# Substitutions in an antibody Fv modelled against a Microbacterium DUF3263 protein

The starting design is an antibody Fv set against a largely helical site on a DUF3263 domain-containing protein from Microbacterium. Nothing here is measured: all structures and binding effects are computational predictions.

Target: MSPAELLAFEAANPGWSSNKEMRIRRELQVTPPRYLQLLLRAADSTEGMLADPITARLVRSPGRRARVAAQR

Starting design: VH: EVQLVQSGAEVKKPGESLKISCKGSGYTIEYYLMHWVRQAPGQRLEWMGSILGEFGLTAYNQKFKDRFVFSLDTSVSTAYLQISSLKAEDTAVYYCARTETTWLLYWGQGTTVTVSS VL: DIQMTQSPSSVSASVGDRVTITCSASQGFRYKLNWYQQKPGKAPKLLIYHGSTLQSGVPSRFSGSGSGTDFTLTISSLQPEDFATYYCQYLSGTQWTFGGGTKLEIK

In silico complex, binder last:
């Protein structure tokens, strides 16, 4: 799963819901907690920023980081 | 309203250099990817590369890693494409384009460059 | 890196016809595939993003679909203003690859 793919999925599926969790499992074939870990790394990566700096910036925001931390 | 306005047409000789400008208005230029796309006469669109001012990041299509340099001047909200050692095959229309997220939504009008003896 | 094939390279059609243009990518992911229209002497214009989402202001006769590595752009009933060149575009890593283009000409 590349940073570009993670950020593109996040941009197309904003927010958080059980429907999004089902799409994560079905379309990305990872667990929702794993997706959030990968997404945070993608948003902090050079590849992610050069793919979608807007979504990367939203993912790095304090509210989004707190949700990722809570998944641990 | 987001607008991208490019500098005017250029006629150059082989071996010369040029610098195309792309002035962005209606947004903060350093927070968005600015792309350069080339189209030789009668040919397909070619992605040349991108620049993100926020972190000074660039990506180049391997074909354009030599002789082509992207830069930004945030004080005048302008992106630049510099081409050195011009060749006849550099004859093309050069576009700047800005992403929304992962698509190219706003395009400059294009800058026609002709390189001939 | 990514291999993209856009077909056909050209198509001749009449006003009112249904036209389908195909783009195949070796690593398909619909959220990274976009479609553009370009008229002679003009910059490209975004039609569809994320494989199937219609950009604001684009007529509903345009639609996009995709399955796996294959994506299509369909124009359900051609209008005179639709004669142009169409490009798919895919984002792989940091690389933004355009398809070879499809020139749609009046029959």
């Amino acid at each position: 799963m590349s940073p570009a793919e993670l950020l593109a999925f996040e941009a197309a599926n904003p927010g958080w819901s059980s429907n999004k969790e089902m799409r994560i499992r079905r379309e990305l074939q990872v667990t929702p907690p794993r997706y959030l870990q990968l997404l945070l790394r993608a948003a902090d990566s050079t590849e992610g920023m050069l793919a979608d700096p807007i979504t990367a910036r939203l993912v790095r925001s304090p509210g989004r980081r707190a949700r990722v931390a809570a998944q641990r | 309203e987001v607008q991208l306005v490019q500098s005017g047409a250029e006629v150059k000789k082989p071996g010369e250099s040029l610098k195309i400008s792309c002035k962005g208005s209606g947004y903060t230029i350093e927070y968005y990817l600015m792309h350069w796309v080339r189209q030789a006469p009668g040919q397909r669109l070619e992605w040349m590369g991108s620049i993100l001012g926020e972190f000074g990041l660039t990506a180049y299509n391997q074909k354009f890693k030599d002789r082509f340099v992207f830069s930004l001047d945030t004080s005048v909200s302008t992106a630049y494409l510099q081409i050195s050692s011009l060749k006849a095959e550099d004859t093309a229309v050069y576009y700047c384009a800005r992403t929304e997220t992962t698509w190219l939504l706003y395009w400059g009008q294009g800058t026609t460059v002709t390189v001939s003896s | 890196d990514i291999q993209m094939t856009q077909s056909p390279s050209s198509v001749s059609a009449s006003v009112g016809d249904r036209v389908t243009i195909t783009c195949s990518a070796s690593q398909g992911f619909r959220y990274k595939l976009n479609w553009y229209q370009q008229k002679p002497g003009k910059a490209p214009k975004l039609l569809i993003y994320h494989g199937s989402t219609l950009q604001s202001g684009v007529p509903s006769r345009f639609s996009g679909s995709g399955s796996g590595t294959d994506f299509t752009l369909t124009i359900s009933s051609l209008q005179p203003e639709d004669f142009a060149t169409y490009y798919c575009q895919y984002l792989s890593g940091t690389q933004w690859t355009f398809g070879g283009g499809t020139k749609l000409e009046i029959k």

Numbering runs sequentially along each chain, not by an antibody scheme. Binder residues are marked VH or VL, and unmarked residues belong to the target.

VH covers the nonpolar patch formed by Met49, Leu50, Pro53 and Ile54, and VH Glu54 makes a salt bridge with Arg57. VL lies along the helix from Ala4 to Ala12 and also reaches Glu27, Leu28 and Glu47. Each step alters the template, meaning the best design so far, and is compared with it.

Step 1. By the model's reckoning, the VH p.Leu33Lys + p.Phe55Trp variant is a weaker binder than the template. In CDR-H1, VH Leu33 rests against Leu50, Ala51 and Pro53. The lysine trades nonpolar contact with Ala51 for hydrogen bonds to the Leu50 and Ala51 backbone. In CDR-H2, the tryptophan extends from Met49 to Asp44, Ser45 and Thr46, while VL loses some contact with Ala4 and Ala51. Burying a charge may cost more than the new contacts repay.

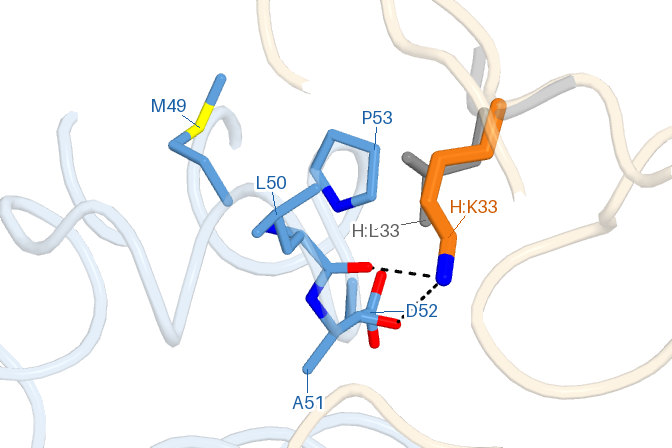
VH p.Leu33Lys beside target Leu50, Ala51 and Pro53, with the old side chain gray, the new one orange and target residues blue. In every panel, a dashed line is a polar contact in that particular model; some don't hold up in repeat predictions, and the text doesn't count them.

Step 2. Per the model, VL p.Phe29Ile + p.Leu91Tyr probably impairs recognition severely. In the template, VL Phe29 of CDR-L1 meets Glu5, Phe9 and Leu28, and VL Leu91 of CDR-L3 sits against Ala4 and Ala51. The variant cannot be placed reliably, so its contacts are unknown. Losing one ring and crowding another against the alanines are both plausible causes.

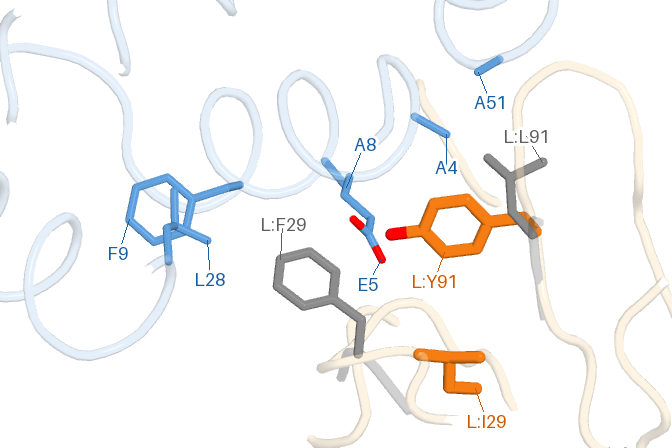
VL p.Phe29Ile + p.Leu91Tyr laid onto the template's pose, near target Ala4, Phe9, Leu28 and Ala51.

Step 3. Taken as a pair, VH p.Leu33Tyr + p.Ala59Lys appears to disfavor binding strongly in the prediction. No dependable arrangement of the complex emerges. Both original residues touch Leu50, VH Ala59 doing so from CDR-H2, and larger, more polar replacements may be hard to fit around it.

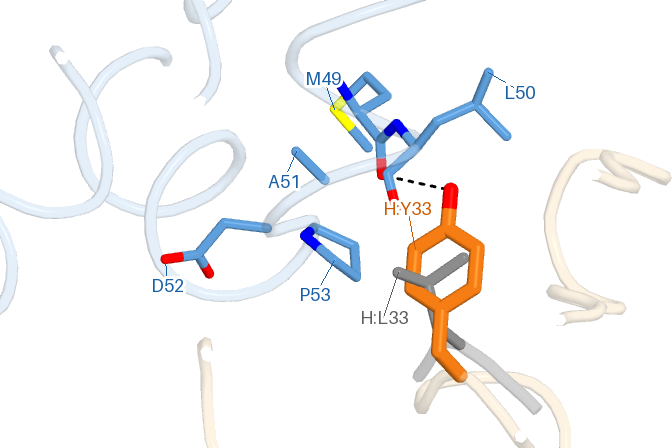
VH p.Leu33Tyr with target Leu50, Ala51 and Pro53.

Step 4. With VH p.Tyr31Phe + p.Phe55Tyr, binding is expected to stay about level with the template. VH Phe31 in CDR-H1 keeps the tyrosine's contact and backbone hydrogen bond with Arg57, suggesting that the hydroxyl is dispensable. VH Tyr55 stays on Met49 and adds a hydrogen bond to Arg60, and VH Thr101 reaches Ile54. These additions bring no clear gain, and the template stands.

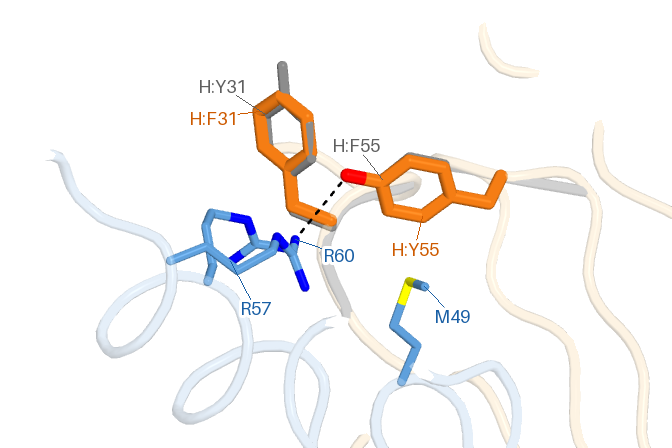
VH p.Tyr31Phe + p.Phe55Tyr with target Met49, Arg57 and Arg60.

Step 5. Consider VH p.Ser50Thr + p.Leu52Ile, which is predicted to hurt binding greatly. In CDR-H2, VH position 50 only grazes Leu50 with either side chain. VH Leu52 spans Met49 and Pro53, whereas isoleucine holds only Pro53. Contact also lapses between VH Tyr31 and Arg57, and between VH Leu33 and Ala51. Branching close to the backbone may spoil the fit.

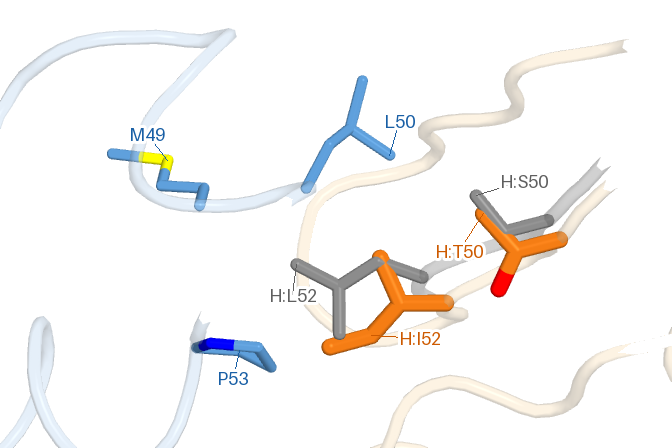
VH p.Ser50Thr + p.Leu52Ile with target Met49, Leu50 and Pro53.

Step 6. In terms of predicted binding, VH p.Leu52Phe + p.Leu57Arg falls far behind the template. VH Leu57 of CDR-H2 lies across Thr46, Met49 and Leu50, a mostly nonpolar surface likely to suit arginine poorly. The variant's position is too uncertain to separate that effect from the added bulk at VH position 52.

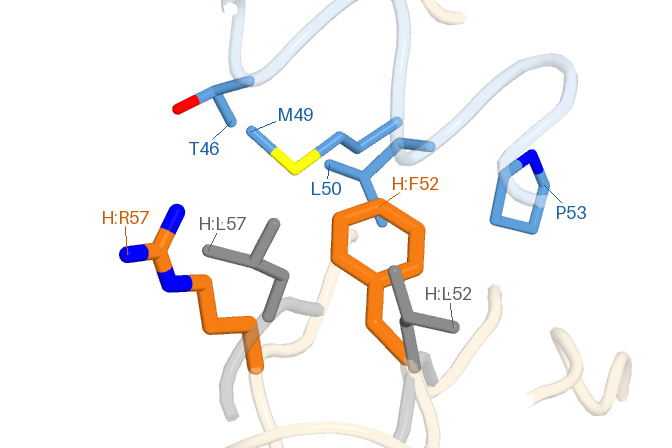
VH p.Leu52Phe + p.Leu57Arg laid onto the template's pose, near target Thr46, Met49, Leu50 and Pro53.

Step 7. The model reckons the VH p.Ser50Tyr + p.Leu52Ile variant a much weaker binder than the template. With threonine at VH position 50, the isoleucine variant could still be placed, but with tyrosine it cannot. The serine's slight contact with Leu50 evidently does not imply room for a ring.

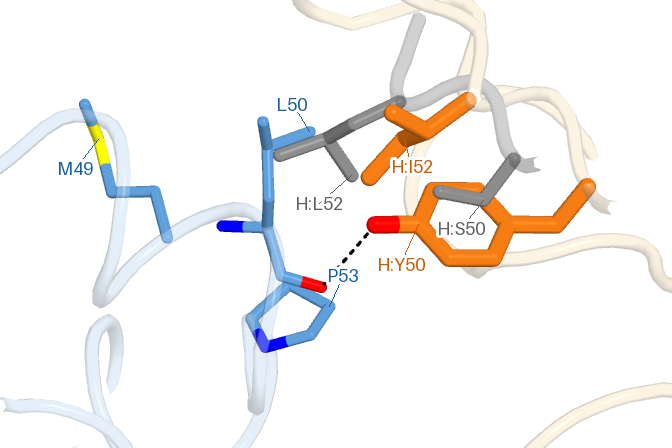
VH p.Ser50Tyr + p.Leu52Ile with target Met49, Leu50 and Pro53.

Step 8. According to the model, VL p.Gly93Ser + p.Trp96Arg probably enhances recognition. Both original CDR-L3 residues merely brush the target. VL Ser93 now lies against Glu47 and hydrogen-bonds to it, while VL Arg96 bonds to the backbone of Leu50 and Ala51. Near the end of a helical stretch, carbonyl oxygens are often free to accept such bonds, which may explain why arginine fits. Although VH Leu33 loses Ala51, the pair is carried into the new template.

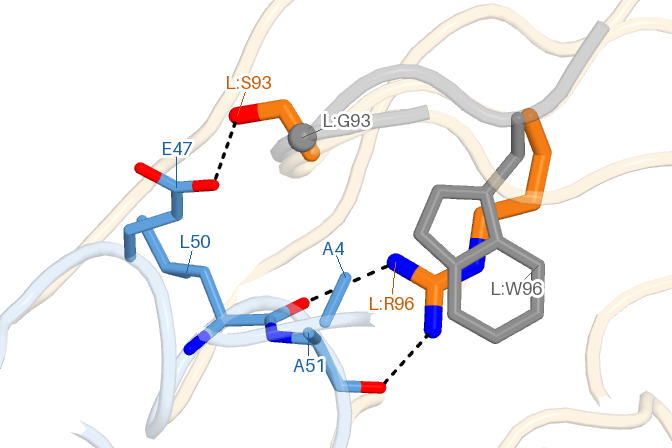
VL p.Gly93Ser + p.Trp96Arg with target Glu47, Leu50 and Ala51.

Step 9. Taken together, VH p.Tyr31Trp + p.Leu52Ile appears to disfavor modelled binding. The tryptophan keeps the backbone hydrogen bond to Arg57 but no longer rests against it. Isoleucine again gives up Met49. Since the Arg57 contact also lapses in step 5, its loss need not be due to the tryptophan.

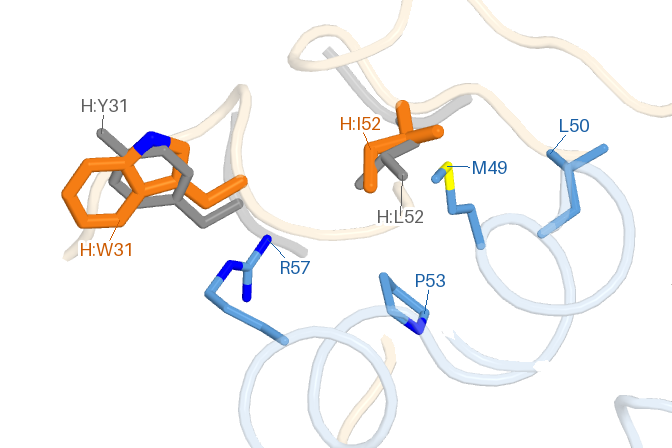
VH p.Tyr31Trp + p.Leu52Ile with target Met49, Pro53 and Arg57.

Step 10. Once VH p.Leu33Phe + VL p.His50Asn is introduced, binding is expected to decrease sharply. The template has VH Leu33 on Leu50 and Pro53, and VL His50 of CDR-L2 on Ala11 and Ala12. The variant finds no convincing placement. As in step 3, a ring at VH position 33 may be too large, though removing the histidine could also contribute.

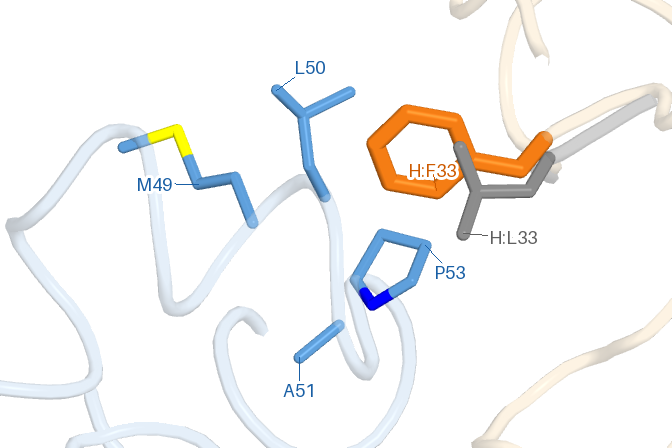
VH p.Leu33Phe laid onto the template's pose, near target Leu50, Ala51 and Pro53.

Step 11. Next is VH p.Tyr32Ser + p.Leu57Ile, which hurts predicted binding. In CDR-H1, serine still touches Ile54, though it has less surface to offer than tyrosine. VH Ile57 keeps Leu50 but loses Thr46 and Met49. Shape, as well as hydrophobicity, seems to matter on this helix.

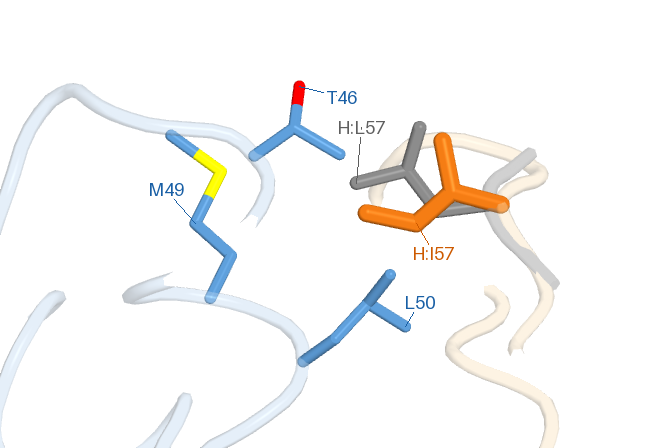
VH p.Leu57Ile with target Thr46, Met49 and Leu50.

Step 12. For computed binding, VH p.Glu54Thr + p.Thr101His is neither a clear gain nor a clear loss. Threonine at VH position 54 gives up the Arg57 salt bridge and makes no lasting contact. In CDR-H3, VH His101 keeps Ala11 and Asp52, adds Ile54, and hydrogen-bonds to Asp52 and Thr55. The changes may offset each other, and neither is retained.

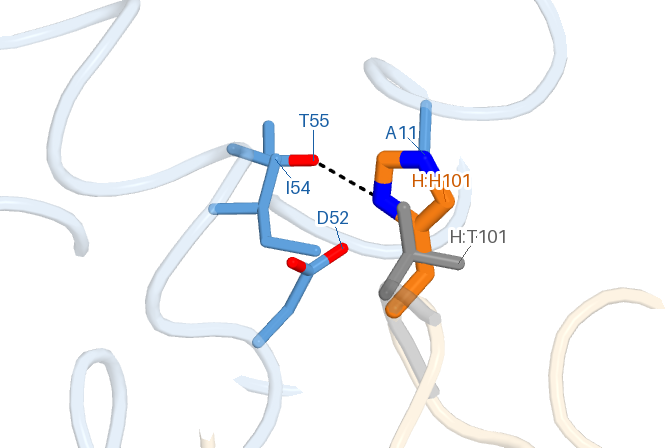
VH p.Thr101His with target Ala11, Asp52, Ile54 and Thr55.

Step 13. By the model's estimate, the VH p.Leu57Tyr + p.Ala59Trp variant binds far more weakly than the template. Its seat on the target is unresolved. Both original side chains meet Leu50, and large rings at these neighboring positions probably overfill the space.

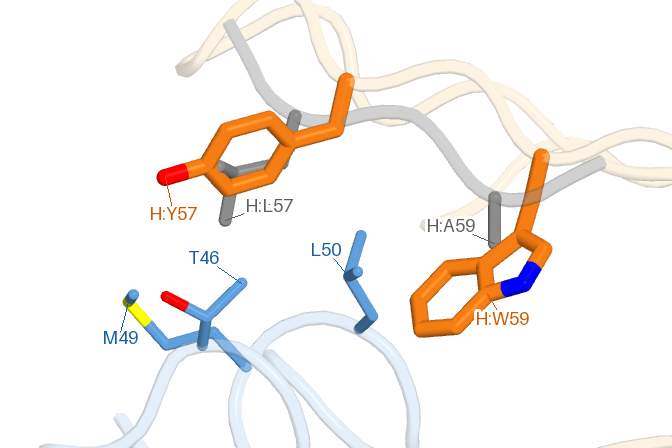
VH p.Leu57Tyr + p.Ala59Trp with target Thr46, Met49 and Leu50.

Step 14. Per the model, VH p.Leu52Phe + VL p.Leu91Phe probably impairs recognition. VH Phe52 preserves the contacts with Met49 and Pro53, so a ring can be accommodated there. VL Phe91 loses the leucine's hold on Ala4 and Ala51, only skimming Ala4 and Ala8, and VL Lys32 also loses Ala4. The lost contacts point toward the VL substitution, although it is not tested alone.

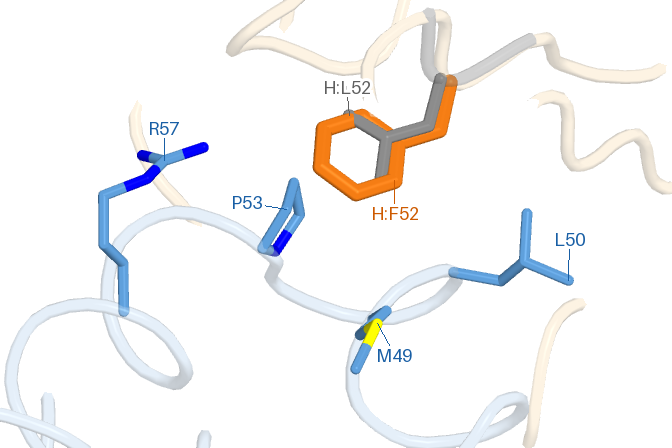
VH p.Leu52Phe with target Met49, Leu50 and Pro53.

Step 15. In combination, VH p.Leu52Lys + p.Thr101Leu appears strongly unfavorable to predicted binding. No trustworthy complex results. Lysine would bring a charge to Met49 and Pro53, and leucine would put a wholly nonpolar side chain beside Asp52. Either mismatch could be responsible.

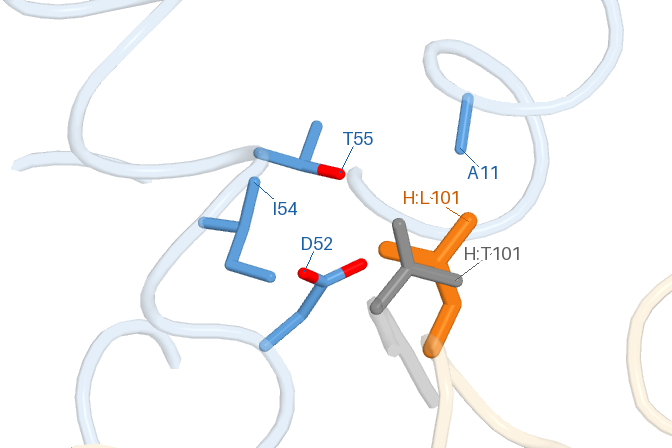
VH p.Thr101Leu with target Ala11, Asp52, Ile54 and Thr55.

Step 16. With VH p.Thr101Ser + p.Leu104Phe in place, binding is expected to increase. Serine exchanges the threonine's packing against Ala11 and Asp52 for a hydrogen bond to Asp52, agreeing with the histidine's bond in step 12. VH position 104, also in CDR-H3, has no persistent target contact before or after, so contacts cannot explain any part it plays. Both substitutions join the template.

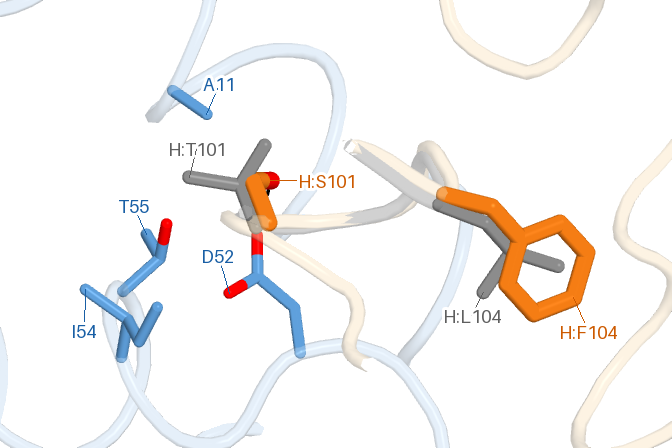
VH p.Thr101Ser + p.Leu104Phe with target Ala11, Asp52, Ile54 and Thr55.

Step 17. Consider VL p.Lys32Leu + p.Thr94Val, which is predicted to help binding. In CDR-L1, leucine keeps the lysine's contacts with Ala4, Glu5 and Ala8 but forfeits the Glu5 salt bridge. In CDR-L3, valine meets Glu47 and Leu50 as threonine does. VL Ser93 loses its packing against Glu47 but keeps the hydrogen bond. The contacts show no gain, so the benefit may come from burying fewer polar groups. The pair is carried forward.

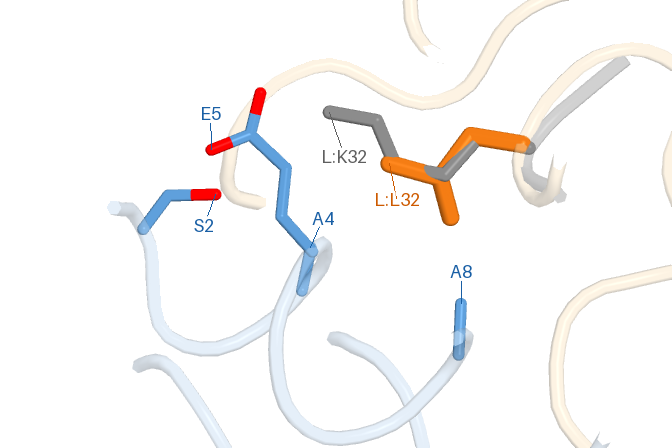
VL p.Lys32Leu with target Ala4, Glu5 and Ala8.

The best design combines steps 8, 16 and 17: VH p.Thr101Ser + p.Leu104Phe with VL p.Lys32Leu + p.Gly93Ser + p.Thr94Val + p.Trp96Arg. It is predicted to bind far better than the starting design, and its interface is modelled with confidence.

Final design: VH: EVQLVQSGAEVKKPGESLKISCKGSGYTIEYYLMHWVRQAPGQRLEWMGSILGEFGLTAYNQKFKDRFVFSLDTSVSTAYLQISSLKAEDTAVYYCARTESTWFLYWGQGTTVTVSS VL: DIQMTQSPSSVSASVGDRVTITCSASQGFRYLLNWYQQKPGKAPKLLIYHGSTLQSGVPSRFSGSGSGTDFTLTISSLQPEDFATYYCQYLSSVQRTFGGGTKLEIK

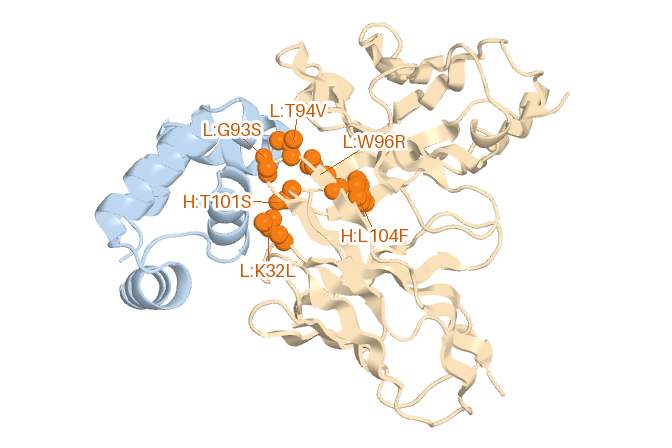
The final complex, with the target pale blue, the binder pale orange and side chains that differ from the start as orange spheres.

The predictions favor a close nonpolar fit over Met49, Leu50 and Pro53, supplied by leucines at VH positions 33, 52 and 57 beside small residues at VH 50 and 59. Tyrosine or phenylalanine serves at VH 31 and 55. On the alanine-rich helix, the favored design keeps VL Phe29, Tyr31, His50 and Leu91 and adds VL Leu32, while VL Val94 covers Leu50.

Polar groups are favored where they have a definite partner: VH Ser101 with Asp52, VL Ser93 with Glu47, and VL Arg96 with the Leu50 and Ala51 backbone. The final model also pairs VH Glu54 with Arg57 and the unchanged VL Arg30 with Glu27, whereas the Glu5 salt bridge appears expendable.

The predictions argue against charges, isoleucine or added bulk in place of the VH leucines, large side chains at VH 50 and 59, and rings at VL 91. Because every substitution is made in a pair, these preferences remain inferences about individual positions.